Q: The target is the phosphocarrier protein HPr: MKSFDYVIKDPVGMHARPAAVLAKLVKESMTDVIITANGKSVDASQLMLVMGMGIKMGTKINVTIEGAKEEEAEEKLKEFFESRL

The starting antibody Fv, numbered sequentially along each chain, is: VH: EVQLQESGPSLVKPSQTLSLTCSVTGDSKPPAKLSWIRKFPGNKLEYMGYILFYGGTYYHPSLKSRISITRDTSKNQYYLQLNSVTTEDTATYYCASGSGRVWGAGTTVTVSS VL: DIVLTQSPATLSVTPGDSVSLSCRASQSVFDDLHWYQQKSHESPRLLIKYASLSMSGIPSRFSGSGSGTDFTLSINSVETEDFGMYFCQQTNQKPFTFGGGTKLEIK

Structure prediction before any mutation:
């Protein structure tokens, strides 16, 4: 299991476009990815659940990844957050 | 490889609480998500709920008033409690991880007087 | 709740036949549709995730297709070890639900 924290930098936060890209990335990784923020934890493959978390600029999130390819998924997820959020 | 094994009583009386344990072995890593699923006589599957690594839970709405999914991370064990059981709760109970990549062998529970 | 209707309920075939199993959702589940196999006295085995993504170690004769409401599991040249129950599951909306299953049996 891999885990990292990230502080959201995008002024709009986790809006529909990056949330949809995230959900697709998570599904294609074939790993379980859990996002924890604002006292809630959700399966990151679930676009509607991620949208409901209230993630905005400055929100600290935790990303937890589990699966056979969790190291590869962690690298791609870090790149996603750093480049898109 | 992660291995899951359910344990608990095979017979429970109506109105009692059904308590099952899922033991996780074969890998020192706890699962990010642990689910409970049951299969009724007649091959009907029901997704009962899950618990996430950080403690978030989901319960099937029809079970919400009487189900509890908990864990002990120090023992790498997960628990299902189902209160006020009836004969309709007779089923084979499974725990699963990795969003269905790994399943326990299942444990059959009969609810009967 | 989203209802998944699997058809046919029973499919009797000879080894070597190619078959298609149908799962229809009562409303769109996008690609959040998964396929399981369950043989007698075994636990369910995940074959296909997200409509079309094959799990590691699954024989290439299994493939999934579809999106939205209509989904298909295809088995190209059925082998004797393929006989058993097949279930679809959706995880798009809670409660997560399973189809009623298709029994694949020897003719």

A: All structures and binding outcomes here are computed predictions, not experimental measurements.

Q: Is a mutant with threonine in place of heavy-chain Pro30, proline in place of heavy-chain Ser99 and methionine in place of light-chain Leu53 predicted to bind better, worse or the same?

A: Better, so it becomes the incumbent. In CDR-H3, Pro99 trades a hydrogen bond to target Asp32 for packing against Thr31, Asp32 and Gly67. Light-chain Met53 keeps leucine's contact with target Met30 and adds Glu28, while heavy-chain Thr30 only grazes target Met1. Broader packing may explain the gain, but the credit is shared.

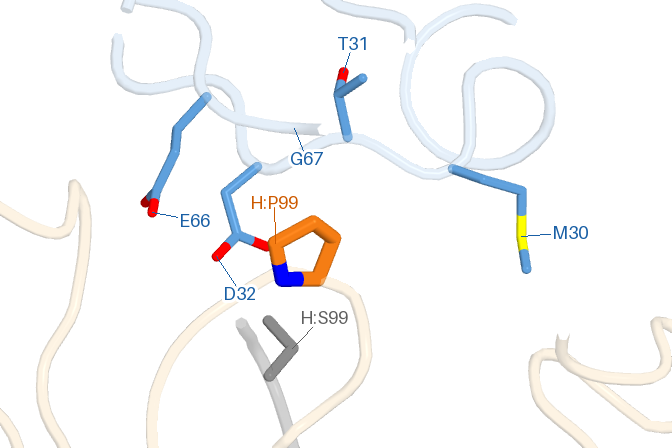
Proline in place of heavy-chain Ser99 near target Thr31, Asp32 and Gly67, with the old side chain overlaid in gray, the new in orange and the target in blue. Each close-up shows one of several predicted models, with close polar atoms joined by dashes; the discussion ignores those that don't recur across predictions.

Q: Do lysine in place of heavy-chain Gly98, methionine in place of light-chain Asp32 and tyrosine in place of light-chain Thr91 leave binding intact?

A: No, predicted binding is severely impaired, with no reliable pose. Methionine cannot reproduce the aspartate's salt bridge to target Lys27. The other mutations add bulk where Gly98 skirts target Asp32 and Thr91's backbone bonds to target Gln46.

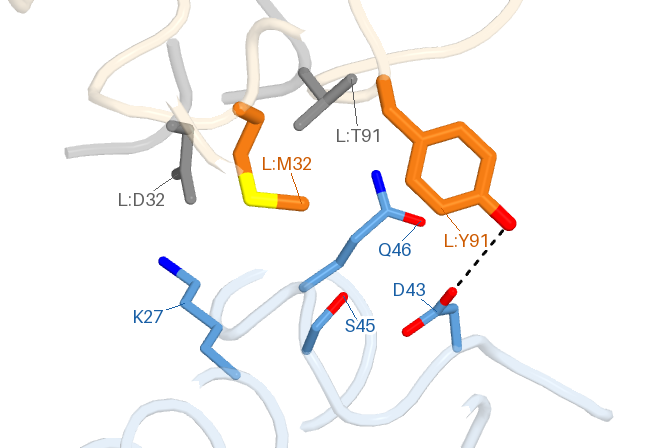
Tyrosine in place of light-chain Thr91 and methionine in place of light-chain Asp32, with target Lys27 and Gln46.

Q: Estimate whether valine in place of light-chain Lys49 improves, impairs or maintains binding.

A: It likely impairs it greatly, and no convincing complex emerges. This framework lysine lies against target Met30, and a short, branched side chain probably cannot match its reach.

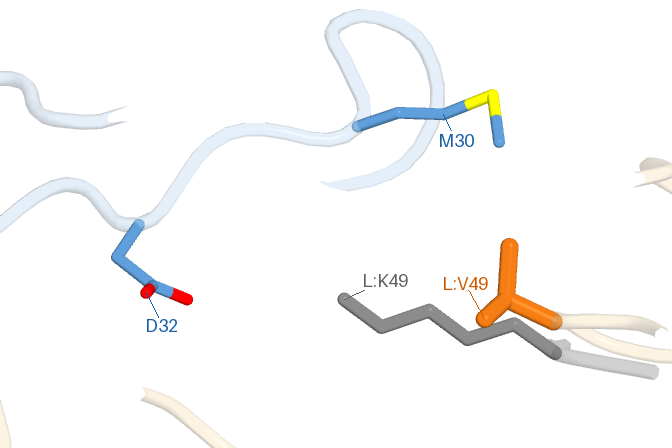
Valine in place of light-chain Lys49, with target Met30 and Asp32.

Q: How would the binder fare with tyrosine in place of both heavy-chain Leu52 and Phe53, and glutamate in place of light-chain Asp32?

A: Likely far worse than the incumbent, with its placement uncertain. In CDR-H2, Leu52 rests on target Ile34, Ser41 and Val42, and Phe53 on Met1. Tyrosines may crowd those spots, or the longer glutamate may misalign the bridge to target Lys27.

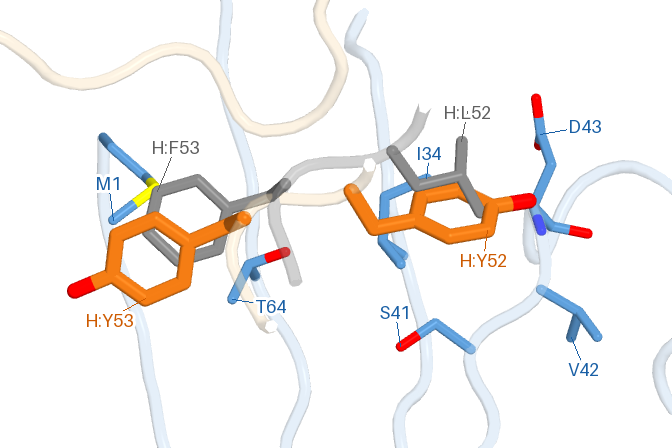
Tyrosine in place of heavy-chain Leu52 and Phe53, with target Met1, Ile34 and Ser41.

Q: Is binding better, worse or the same with threonine in place of heavy-chain Lys33, methionine in place of heavy-chain Tyr50 and leucine in place of light-chain Tyr50?

A: Much worse in the prediction, which finds no dependable pose. The mutant gives up Lys33's salt bridge to target Asp43, the light-chain ring against target Lys27 and the heavy-chain ring's faint contact with target Leu49. Their effects cannot be separated.

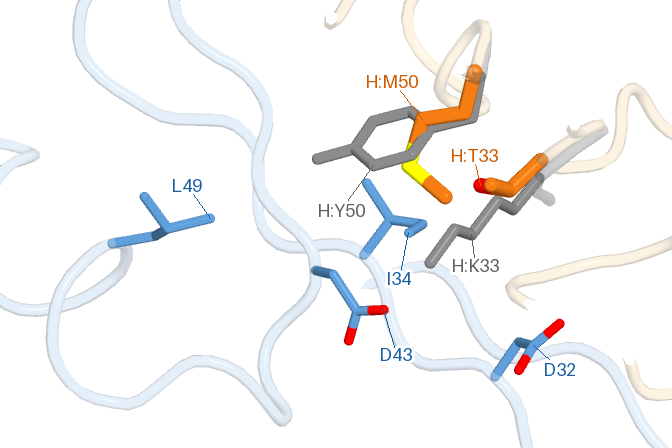
Threonine in place of heavy-chain Lys33 and methionine in place of heavy-chain Tyr50, overlaid on the earlier pose with target Asp43 and Leu49.

Q: Does binding hold with threonine in place of Lys29, methionine in place of Lys33 and histidine in place of Phe53, all heavy-chain?

A: Yes, it is predicted to improve, making this the incumbent. His53 still rests on target Met1, and position 29 has no stable contact before or after. Met33 loses the bridge to target Asp43 and merely brushes Ile34, so that bridge appears dispensable. Heavy-chain Ser28 gains a hydrogen bond to target Met1's backbone, but other contacts are lost, leaving the cause unclear.

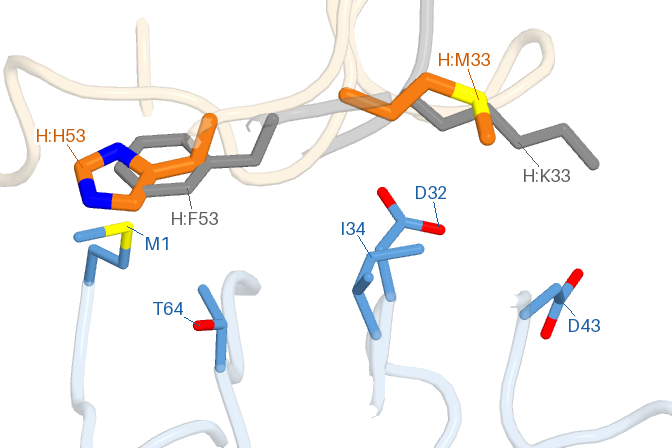
Histidine in place of heavy-chain Phe53 and methionine in place of heavy-chain Lys33, with target Met1, Ile34 and Asp43.

Q: Would you expect proline in place of light-chain Asp32 to improve, impair or maintain binding?

A: It likely impairs it. This CDR-L1 aspartate pairs with target Lys27 and hydrogen-bonds to Gln46, whereas proline, with no charge or polar side chain, just skims Gln46. New contacts from light-chain Tyr50 and Thr91 apparently do not compensate.

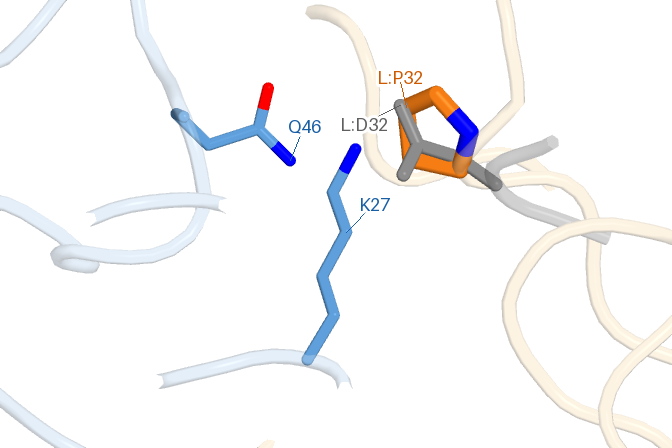
Proline in place of light-chain Asp32, with target Lys27 and Gln46.

Q: Were the binder to carry aspartate in place of heavy-chain Ser28, threonine in place of heavy-chain Arg101 and isoleucine in place of light-chain Lys49, how would it fare?

A: Likely far worse, and in a different pose. Arg101 bridges target Asp32 and Glu66, and Lys49 also pairs with that aspartate, so removing both positive charges plausibly releases this acidic patch. Thr101 holds no steady contact, Ile49 lands on target Pro11, and Asp28 pairs with target Lys9.

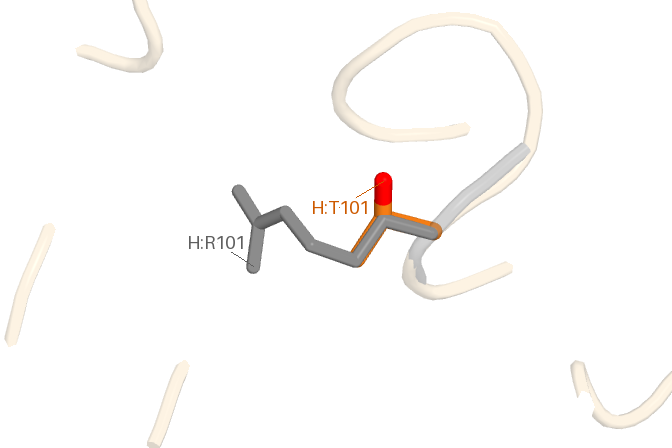
Threonine in place of heavy-chain Arg101, with the old binder overlaid on the new pose and no target residue near enough to draw.

Q: Is a mutant with threonine in place of heavy-chain Ser28, glutamate in place of light-chain Asp31 and phenylalanine in place of light-chain Tyr50 better, worse or the same?

A: Far worse, by prediction. Glu31 preserves the bridge to target Lys27, and Phe50 still leans on that lysine. However, Phe50 lacks the hydroxyl that bonds to target Ser45, and Thr28 loses the bond to target Met1's backbone. Either loss could matter.

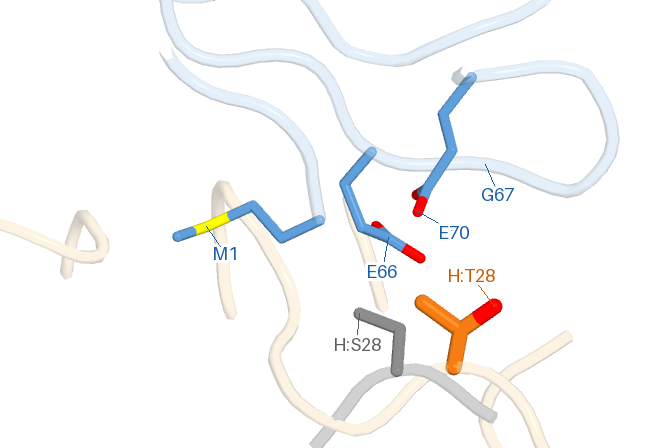
Threonine in place of heavy-chain Ser28, with target Met1, Glu66 and Glu70.

Q: Does asparagine in place of heavy-chain Gly98 leave binding intact?

A: No, predicted binding falls sharply, without a trustworthy pose. Gly98 hydrogen-bonds to target Asp32 through its backbone. That close approach may leave no room for a side chain, or require a loop shape that favors glycine.

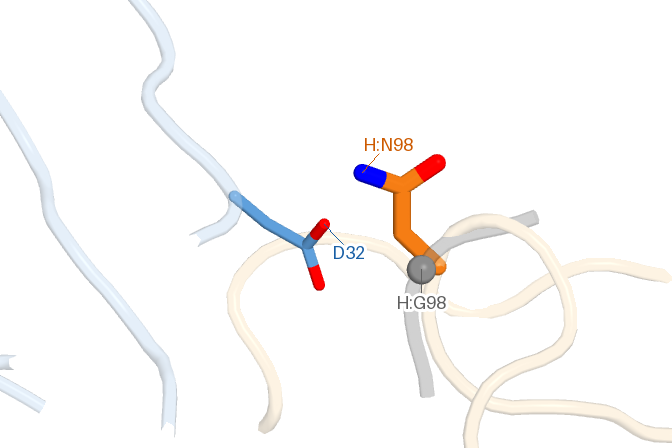
Asparagine in place of heavy-chain Gly98, with target Asp32.

Q: Estimate the effect of tryptophan in place of heavy-chain Gly98, glutamate in place of light-chain Tyr50 and histidine in place of light-chain Thr91.

A: They likely impair binding heavily, and no pose is convincing. Tryptophan puts bulk at the glycine beside target Asp32, and glutamate removes the ring spanning target Lys27 and Ser45. Thr91 has only a marginal contact with target Gln46 to lose.

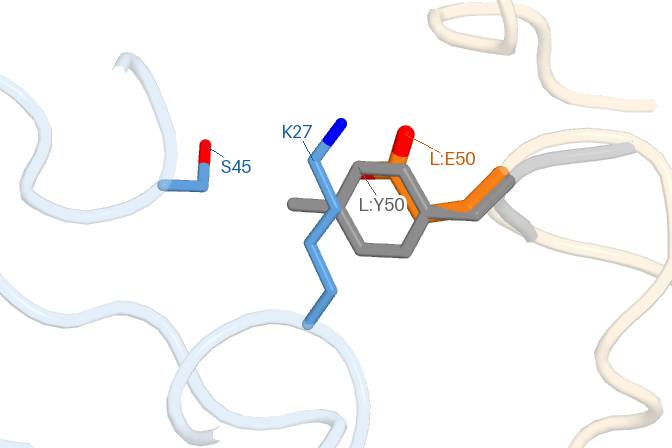
Glutamate in place of light-chain Tyr50, overlaid on the earlier pose with target Lys27 and Ser45.

Q: How would the binder fare with asparagine in place of heavy-chain Tyr54?

A: Likely far better, and it becomes the incumbent. The tyrosine only grazes target Ser3, Thr36, Ser41, Asn62 and Thr64, while asparagine hydrogen-bonds to Ser41. Neighboring heavy-chain His53 now packs against target Ile34 and Thr64 and bonds to Thr64. A compact amide seems to suit these polar strands, letting the loop settle closer.

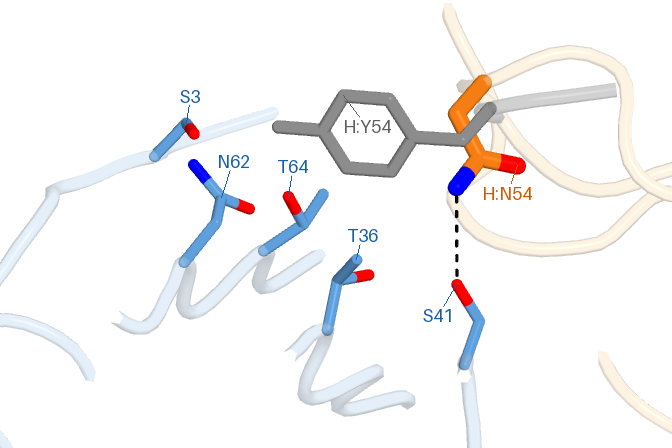
Asparagine in place of heavy-chain Tyr54, with target Thr36, Ser41 and Thr64.

Q: Is arginine in place of heavy-chain Ser97 better, worse or the same for binding?

A: About the same in the prediction, so the incumbent stays. Serine hardly reaches target Glu66, while arginine packs against it and forms a salt bridge. Heavy-chain Arg101 already pairs with that glutamate, so another partner may add little.

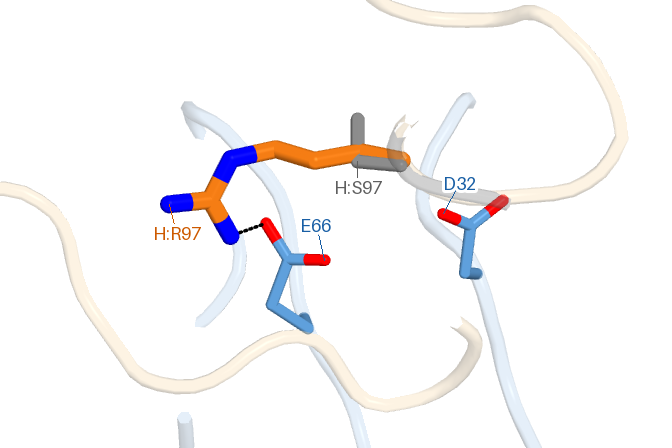
Arginine in place of heavy-chain Ser97, with target Asp32 and Glu66.

Q: Does binding hold with valine in place of Tyr50, glycine in place of Ser54 and proline in place of Thr91, all light-chain?

A: No, it is predicted to weaken greatly. Val50 still meets target Lys27 but cannot bond to Ser45. Position 54 stays peripheral, and Pro91 gains a backbone bond to target Gln46. Light-chain Asp32 loses its own bond to Gln46, and light-chain Lys49 its bridge to target Asp32, suggesting a wider disturbance.

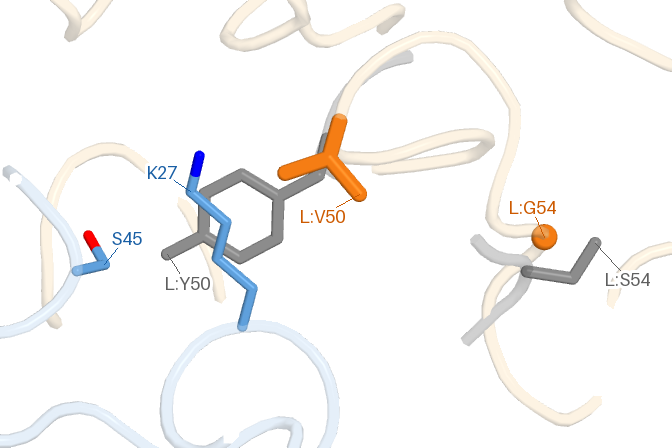
Valine in place of light-chain Tyr50 and glycine in place of light-chain Ser54, with target Lys27 and Ser45.

Q: Estimate the effect of threonine in place of heavy-chain Ser28, lysine in place of heavy-chain Arg101 and methionine in place of light-chain Tyr50.

A: They likely impair binding severely, leaving no reliable pose. Lysine keeps the charge but lacks arginine's broad, forked tip, which engages target Asp32, Glu66 and the Glu66 backbone. The bonds to target Met1 and Ser45 are also at stake, so no single mutation takes the blame.

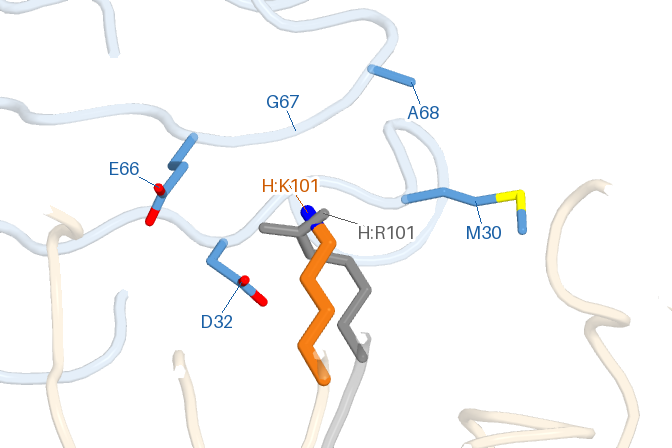
Lysine in place of heavy-chain Arg101, with target Asp32 and Glu66.

Q: Which design comes out best?

A: The mutant that adds heavy-chain Asn54, with a confidently modelled interface and predicted binding far better than the start. It retains heavy-chain Thr29, Thr30, Met33, His53 and Pro99, and light-chain Met53.

Its sequence is: VH: EVQLQESGPSLVKPSQTLSLTCSVTGDSTTPAMLSWIRKFPGNKLEYMGYILHNGGTYYHPSLKSRISITRDTSKNQYYLQLNSVTTEDTATYYCASGPGRVWGAGTTVTVSS VL: DIVLTQSPATLSVTPGDSVSLSCRASQSVFDDLHWYQQKSHESPRLLIKYASMSMSGIPSRFSGSGSGTDFTLSINSVETEDFGMYFCQQTNQKPFTFGGGTKLEIK

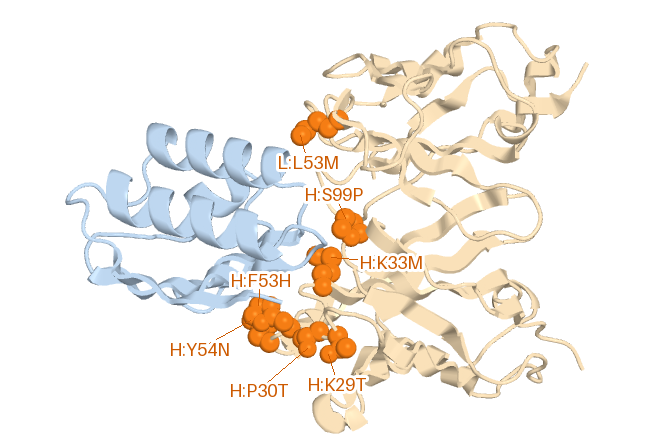
The final complex, with the target pale blue, the binder pale orange and the mutated side chains as orange spheres.

Q: What does this target want from a binder?

A: The predictions favor meeting target Asp32 and Glu66 with positive side chains, heavy-chain Arg101 and light-chain Lys49, alongside glycine at heavy-chain 98. Target Lys27 suits acidic partners at light-chain 31 and 32, plus light-chain Tyr50, whose hydroxyl reaches target Ser45. Target Met30 takes long side chains at light-chain 49, 53 and 55.

On the target's strands, they favor heavy-chain Leu52 and His53 against Ile34, with His53 also bonding to Thr64 and a compact polar residue at heavy-chain 54 bonding to Ser41. Heavy-chain Ser28 holds the backbone of target Met1.

They disfavor a side chain at heavy-chain 98, tyrosine at heavy-chain 54, a short branched residue at light-chain 49 and proline at light-chain 32. Every mutant replacing heavy-chain Ser28, heavy-chain Arg101 or light-chain Tyr50 also fares far worse in the predictions, though always with other mutations present.